Substitutions in a helical minibinder against a SocA-like Panacea domain protein

The surface covered by the binder was a stretch of β-strands rich in aromatic and aliphatic side chains, flanked by a polar loop and a helix bearing two tyrosines. It belonged to the antitoxin SocA-like Panacea domain-containing protein of Ligilactobacillus salivarius, and the binder was a three-helix design of 77 residues. Nothing was measured experimentally; all structures and binding effects were computational predictions.

Target sequence: MMEKFELQSPMAVANFIIGVAKKEDKPVTNLKLQKVLFFLQGYCLSEYDTPLINGNFSKWRYGPVEEEVYGDFKYYGPAPIENKSIYFNKEKIEFYSEEVNLPNEFKKILQEVISKMLDVETWELVNLTHYHSSWKDYKEQVLAQIVIHYTNEEIAACFNDCRLKLGV

Starting binder sequence: GMTISELIELTAELFAAAVIAYEKREGGEPLAQRTLDHLLQRYVPVLADRYGVTEEDDLEEIRQQAKARIEAHVAAQ

Here is the predicted structure of the unmutated complex.
């Protein structure tokens, strides 16, 4: 099945992942969230030849990072995230969160994929990205704090090479 | 012009209403303290700027005093 779906904001997808994590009582830290975002992008590129997330992944010391999402949850430090990213609308006097706009059937598919990825230990997710050529070949530049983004080809390749260990 | 005290009251009133509505929408799940601190850190400067209040000591006073009032109001629910 080729799902028709539009690119989603990185924060909307992050909030979707957090929602799955909370519903299933599978706590997620900012570090783990970044890896799940990355591999979910890879899943969509591999299965649908289409990115899900309208954003880039940077090569950081601990693997791929979507910088907007990372920054928004930085205040949690290493602690599990307890709430979605929340904004204040001063005109309506309400808190709100960005949500994905995707068909319900596709959300169910993504929920199952996310659920399996959340079962992988954080350190294993980091190691999967570190040992893949898409990060490993750039290690010296990463440690020198040179900004390098993953290409879609690299994201898909990393996912495909790791999918058995991700359980998807 | 709003005084600092009036801005504390306004901030507390707006955020308490938003917290109560959010928690009801989220099935009664409490907003984490860390999240409330973050929201106040992000939005108090925005609200205060509309009334010419920009000094960090004043902003910090607003955040701290509004937070106490928000927590008291939410707890009374």
């Amino acid at each position: 099945m080729m799902e028709k779906f539009e690119l989603q904001s990185p924060m909307a997808v992050a909030n979707f992942i957090i929602g799955v994590a909370k519903k299933e009582d599978k706590p997620v830290t900012n570090l783990k969230l970044q890896k799940v975002l990355f591999f979910l992008q890879g899943y969509c590129l591999s299965e649908y030849d289409t990115p899900l997330i309208n954003g880039n992944f940077s090569k950081w010391r601990y693997g791929p990072v979507e910088e907007e999402v990372y920054g928004d949850f930085k205040y949690y430090g290493p602690a599990p995230i307890e709430n979605k990213s929340i904004y204040f609308n001063k005109e309506k006097i309400e808190f709100y969160s960005e949500e994905v706009n995707l068909p319900n059937e596709f959300k169910k598919i993504l929920q199952e994929v996310i659920s399996k990825m959340l079962d992988v230990e954080t350190w294993e997710l980091v190691n999967l990205t570190h040992y893949h050529s898409s990060w490993k070949d750039y290690k010296e530049q990463v440690l020198a704090q040179i900004v390098i983004h993953y290409t879609n080809e690299e994201i898909a390749a990393c996912f495909n090479d790791c999918r058995l260990k991700l359980g998807v | 012009g709003m005084t600092i005290s009036e801005l504390i009251e306004l901030t507390a009133e707006l955020f308490a209403a938003a917290v109560i509505a959010y928690e009801k929408r989220e099935g009664g799940e409490p907003l984490a303290q860390r999240t409330l601190d973050h929201l106040l850190q992000r939005y108090v400067p925005v609200l205060a700027d509309r009334y010419g209040v920009t000094e960090e000591d004043d902003l910090e006073e607003i955040r701290q005093q509004a937070k106490a009032r928000i927590e008291a109001h939410v707890a009374a629910q």

In the starting model, the binder's first helix laid L14, F15, A18, V19 and Y22 across a patch formed mainly by target I86, F88, I93 and F95. Binder A32 and T35 met the loop around target N83, while the second helix ran from target Y75 and Y76 to Y87 and F88. Each trial was compared with the parent sequence, meaning the best design up to that point, and all substitutions were in the binder.

1. A32K with H38L decreased predicted affinity. In the loop before the second helix, binder A32 had packed against target E82 and made a backbone hydrogen bond to target N83. Lysine lost both and brought its positive charge near target K22. Leucine at position 38 kept target Y75 and added Y76, but binder T35 lost its hydrogen bond to Y76 and its packing on N83. A disturbed fit around the loop was a plausible cause, and the parent sequence stayed.

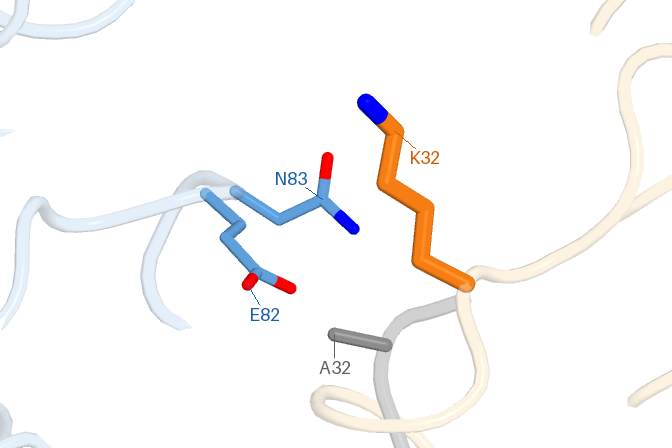
Binder A32K beside target E82 and N83, with the old side chain gray, the new one orange and target residues blue. Only one of the repeated predictions is pictured each time, with dashes for its possible hydrogen bonds; the description keeps to bonds found in a majority of the models.

2. S5P and E60D left predicted affinity about the same and were not kept. These positions, in the first and third helices, had no lasting contact with the target before or after. Proline often disrupts a helix, but may have been tolerated so near the beginning of one.

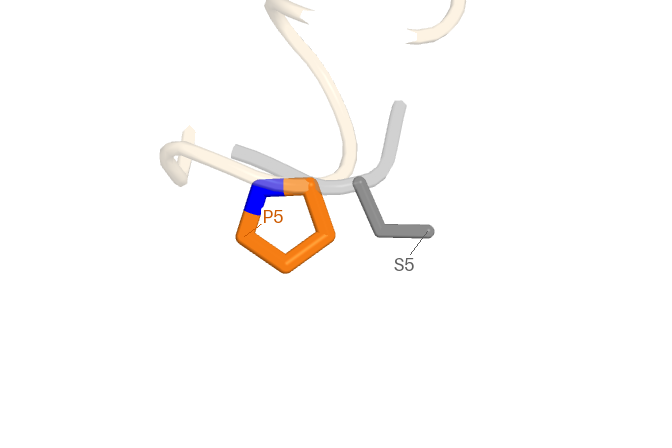
Binder S5P, with no target residue close enough to be drawn.

3. E29Q with Y43H was predicted to impair binding and was dropped. Binder Y43, in the second helix, had rested on target Y87 and F88 and hydrogen-bonded to the F88 backbone. Histidine preserved both interactions with F88 but lost Y87, suggesting that the smaller ring covered too little of the strand. Loop position 29 also gave up a glancing contact with target K22, so it could have contributed.

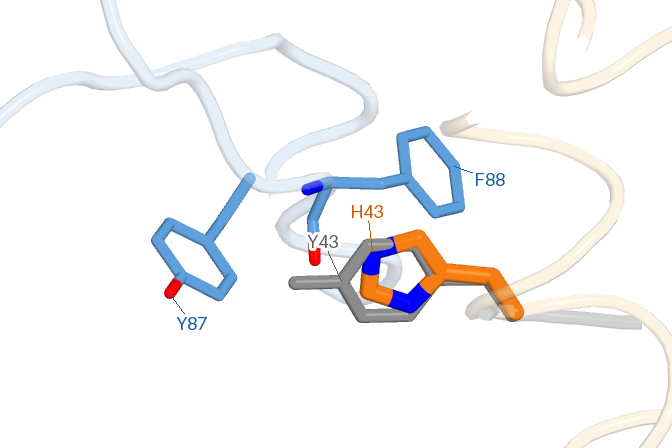
Binder Y43H with target Y87 and F88.

4. With A32E and H38F, predicted affinity fell sharply, and neither was retained. Glutamate kept the packing and backbone hydrogen bond of binder A32, but placed a negative charge beside target E82. Phenylalanine lay against target Y75 as histidine had. Charge repulsion was the most visible explanation, although a cost from replacing the histidine could not be excluded.

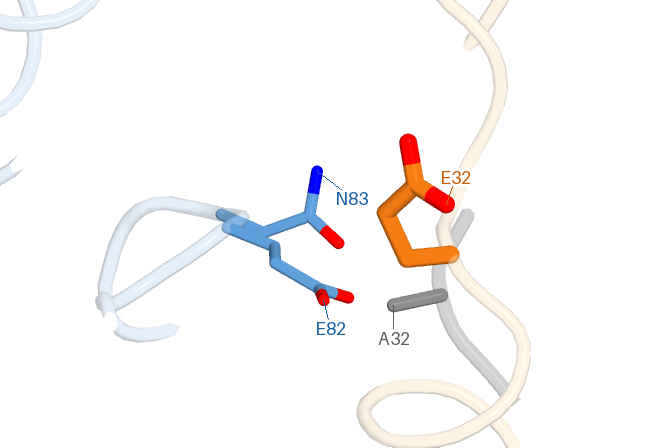
Binder A32E with target E82 and N83.

5. L39F and R50E lowered predicted affinity. In the second helix, binder L39 had sat against target I86 and F95, whereas phenylalanine contacted F88 and F95. Binder F15 lost target F95, and binder Y43 lost target Y87 and its hydrogen bond to the F88 backbone, as though the larger ring had displaced its neighbors. A salt bridge from binder E50 to target K90 and extra packing by binder L31 and T35 apparently did not compensate. The pair was discarded.

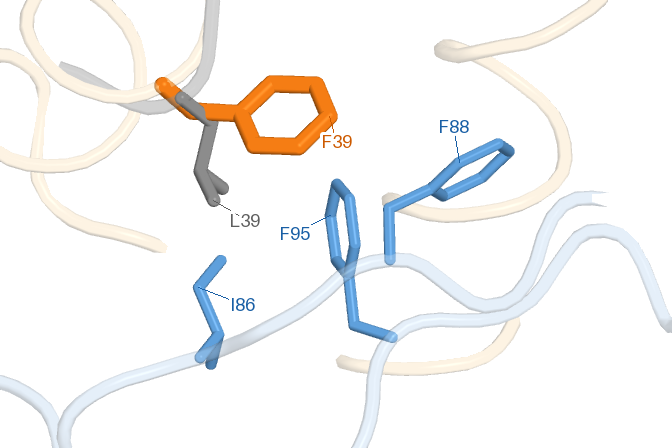
Binder L39F with target I86, F88 and F95.

6. R34E with Y43I produced a large decrease in predicted affinity and was set aside. Binder R34, early in the second helix, had lain along target Y75 and Y76 and hydrogen-bonded to the Y76 backbone. Glutamate kept the packing but lost the bond, consistent with a carboxylate being unable to donate one. Isoleucine at position 43 retained only packing on target F88. Both ends of this contact strip thus lost a hydrogen bond to the target backbone.

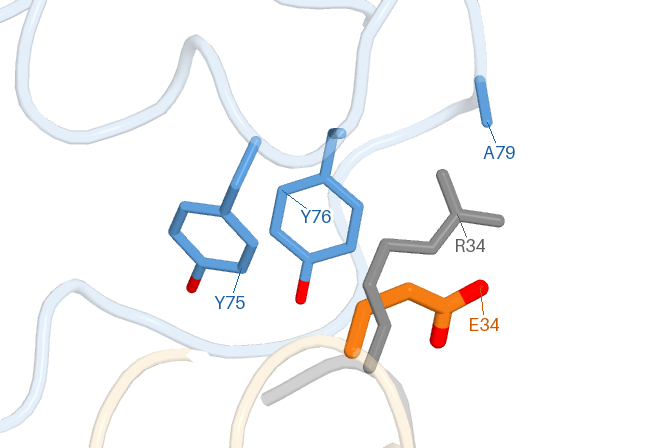
Binder R34E with target Y75, Y76 and A79.

7. R50S and A68E increased predicted affinity, and both entered the parent sequence. Binder R50 had only grazed target K90, and serine made no persistent contact. Position 68, in the third helix, stayed out of the interface. Removing a positive charge near a lysine may have helped, but the contacts offered no firm explanation, and neither substitution was tested alone.

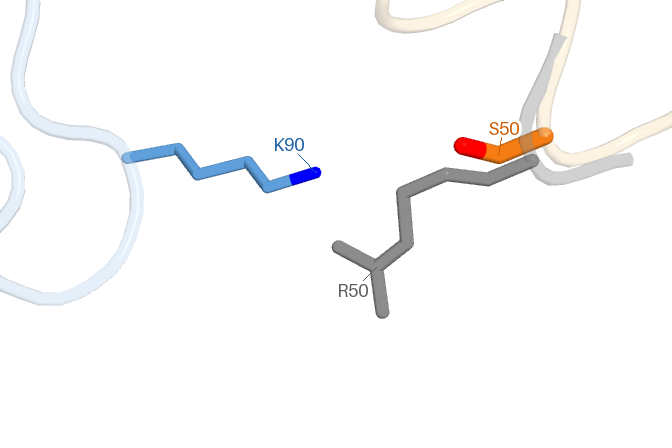
Binder R50S with target K90.

8. L31R together with L39F was predicted to impair binding severely, so the parent sequence stood. Binder L31, in the loop, had lightly touched target N83, I86 and F95, while binder L39 packed against the last two. The variant could not be placed reliably on the target, leaving its contacts unknown. A charge at the edge of the hydrophobic patch, combined with extra bulk within it, may have been too much to accommodate.

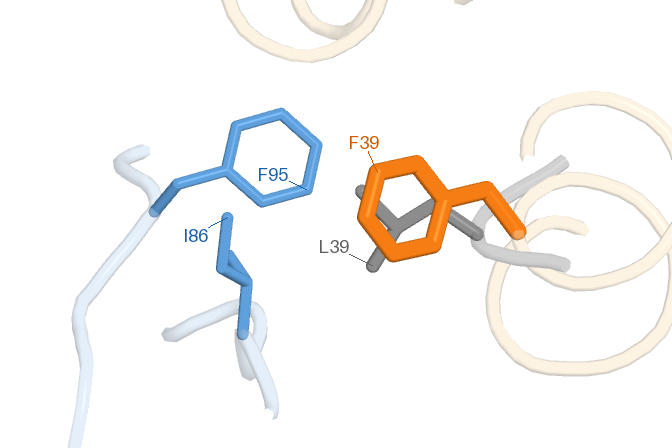
Binder L39F with target I86 and F95.

9. After A17S and Y43M, predicted affinity fell steeply, and the pair was rejected. Position 17, in the first helix, brushed target I93 with either side chain. Methionine at position 43 still reached target F88, but lost Y87 and the hydrogen bond to the F88 backbone. Binder R42 gained a bond to the backbone of target I86, yet a flexible hydrophobic chain seemed a poor replacement for tyrosine's ring and hydroxyl.

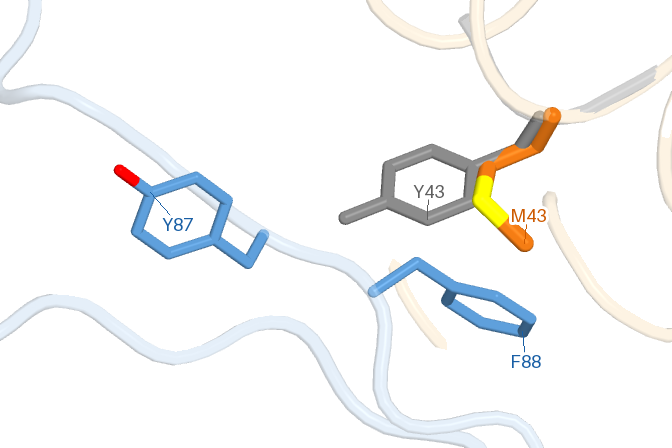
Binder Y43M with target Y87 and F88.

10. R34E and L47K decreased predicted affinity and were not carried forward. This time binder E34 packed only on target Y75, lacked the bond to Y76 and sat near the like charge of target E82. Position 47, in the second helix, had no stable target contact in either model. Even so, binder Y43, one turn away, lost target Y87 and its hydrogen bond. These losses probably outweighed new packing by binder L31 and L39.

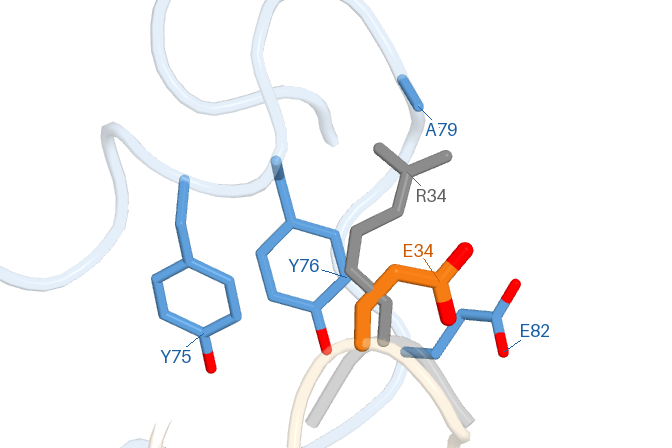
Binder R34E with target Y75, Y76, A79 and E82.

11. H38D with L47H greatly reduced predicted affinity, leaving the parent sequence unchanged. Aspartate still touched target Y75, and histidine at position 47 found no steady partner. Binder R42 and Y43 both lost target Y87, and Y43 again lost its hydrogen bond, although binder L31 and L39 gained packing. The resemblance to trial 10 suggested that a polar residue at 47 unsettled the helix around Y43. Aspartate, a poor helix former, may have added to the cost.

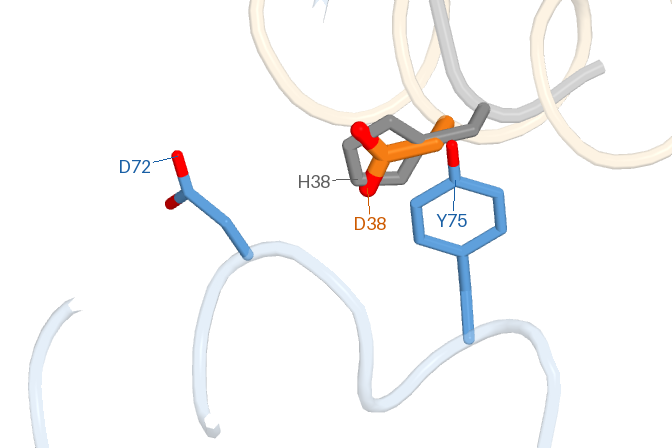
Binder H38D with target D72 and Y75.

12. With E23Q and E55D, predicted affinity rose substantially, and both were adopted. Neither position 23 in the first helix nor position 55 in a loop held a target contact before or after. Nearby, however, binder Y22 exchanged its hydrogen bond to target N83 for one to S97 and gained packing on target Y96. Binder E26 gained packing on target K84, while binder A18 lost target F88 and E94. The first helix may have settled differently, but any such effect was indirect and could not be assigned to either substitution.

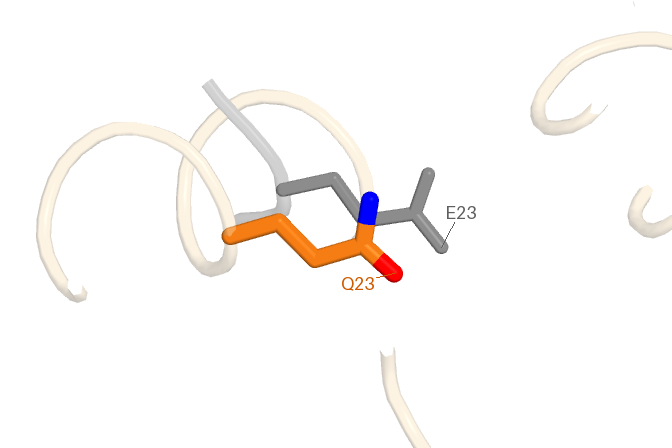
Binder E23Q, with no target residue near enough to be shown.

13. Y51F and V74D were predicted to improve binding and joined the parent sequence. These sites, in the second and third helices, made no sustained target contact in either form. Elsewhere, binder A18, L31 and Y43 gained packing on target I93, I86 and F95, respectively, while binder F15, E26 and L31 lost packing on target F88, K84 and N83. This reshuffling did not clearly account for the gain.

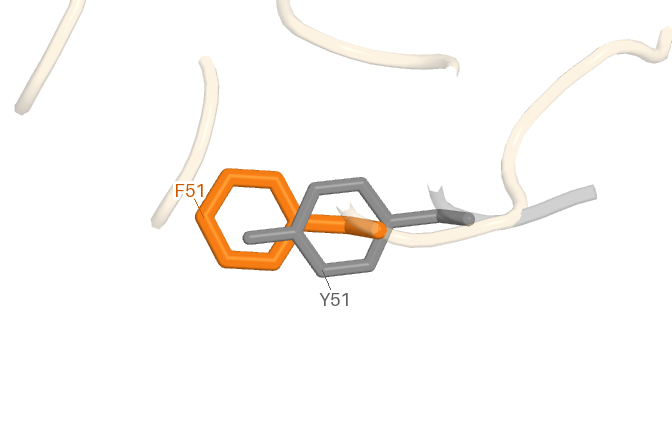
Binder Y51F, with no target residue within drawing distance.

14. E9Q with Q33P made no appreciable difference to predicted affinity and was not taken up. Neither site engaged the target before or after. Position 33 lay between two interface residues of the binder, but also at the start of the second helix, where proline's inability to donate a backbone hydrogen bond probably mattered little.

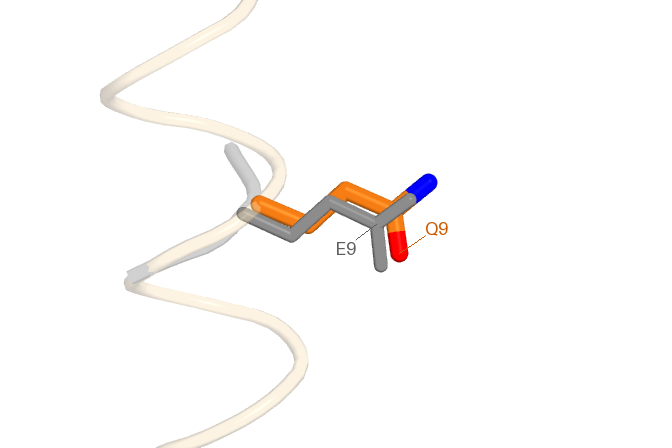
Binder E9Q, with no target residue close enough to appear.

15. L31S and T35M caused predicted affinity to fall and were dropped. Serine gave up the contact between binder L31 and target I86. Binder T35, in the second helix, had hydrogen-bonded to target Y76 and N83, whereas methionine offered only packing on N83 and I86. Binder Y22 also lost its bond to target S97, and binder L39 lost target F95. The missing hydrogen bonds and packing likely outweighed relief of a like-charge approach between binder E26 and target E99.

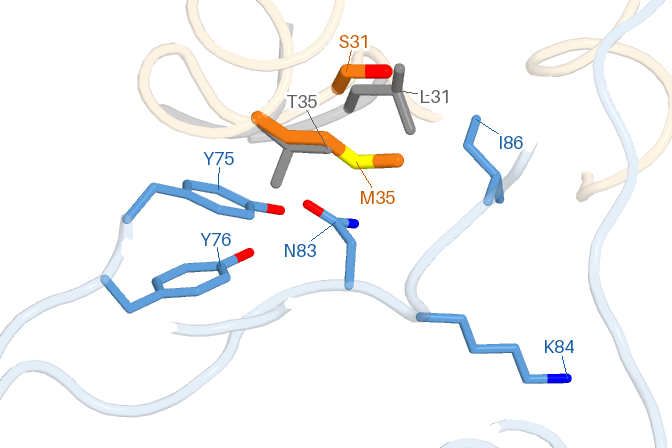
Binder T35M and L31S with target Y75, Y76, N83, K84 and I86.

16. With V19I and E26Y, both in the first helix, predicted affinity was essentially unchanged, and the parent sequence was retained. Isoleucine rested on target F95 as valine had. Binder E26 had formed a salt bridge with target K84 while lying near the negative charge of target E99. Tyrosine replaced both interactions with packing on target Y96 and S97 and a hydrogen bond to the S97 backbone. Binder L39 lost target F95, and the gains and losses appeared to cancel.

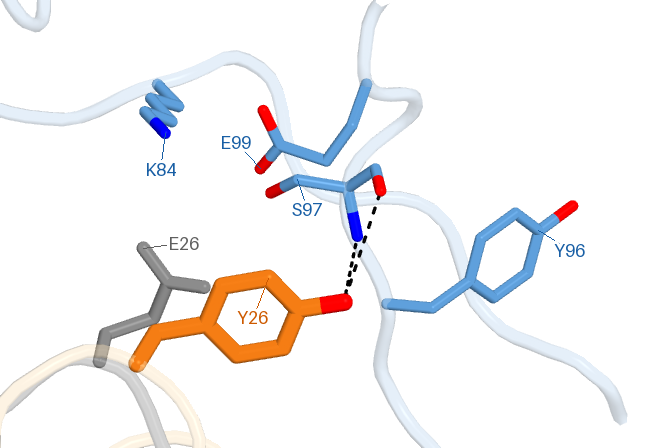
Binder E26Y with target K84, Y96, S97 and E99.

The best design overall came from trial 13 and carried E23Q, R50S, Y51F, E55D, A68E and V74D. Its predicted affinity was far higher than that of the starting binder, and its interface was modelled with confidence.

Final binder sequence: GMTISELIELTAELFAAAVIAYQKREGGEPLAQRTLDHLLQRYVPVLADSFGVTDEDDLEEIRQQAKERIEAHDAAQ

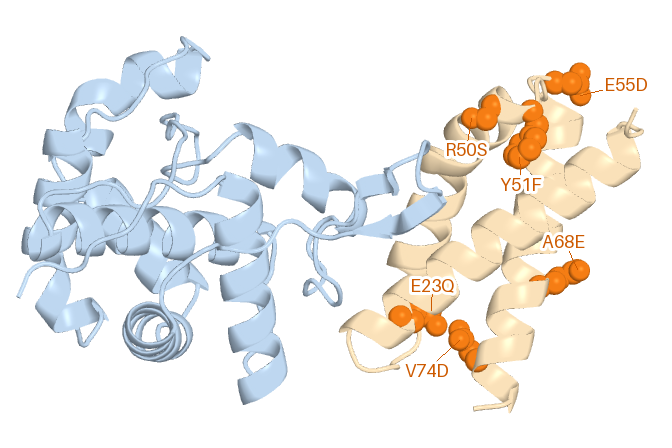
The whole final complex, with the target pale blue, the binder pale orange and side chains that differ from the start as orange spheres.

The predictions favored keeping the original contact residues, since every gain came from paired substitutions at or beyond the rim of the interface. In the final model, binder L14, F15, A18, V19, Y22, L31, L39, V46 and L47 covered the hydrophobic patch of target I86, F88, I93 and F95. Binder Y43 packed on target Y87, F88 and F95, with its hydrogen bond now going to the backbone of target I86. Around this core, binder R25, E26 and R42 formed salt bridges with target E94, K84 and D72, respectively, and binder Y22 hydrogen-bonded to target S97.

On the binder, the models preferred tyrosine at 43 for aromatic packing and a hydrogen bond, arginine at 34 and threonine at 35 for polar contacts, a small neutral residue at 32, histidine at 38, and leucines at 31, 39 and 47. Because substitutions came in pairs, each preference remained an inference. The predictions disfavored acidic side chains beside target E82, lysine near target K22, phenylalanine at binder position 39, polar residues at 31 or 47, and every tested replacement of binder Y43.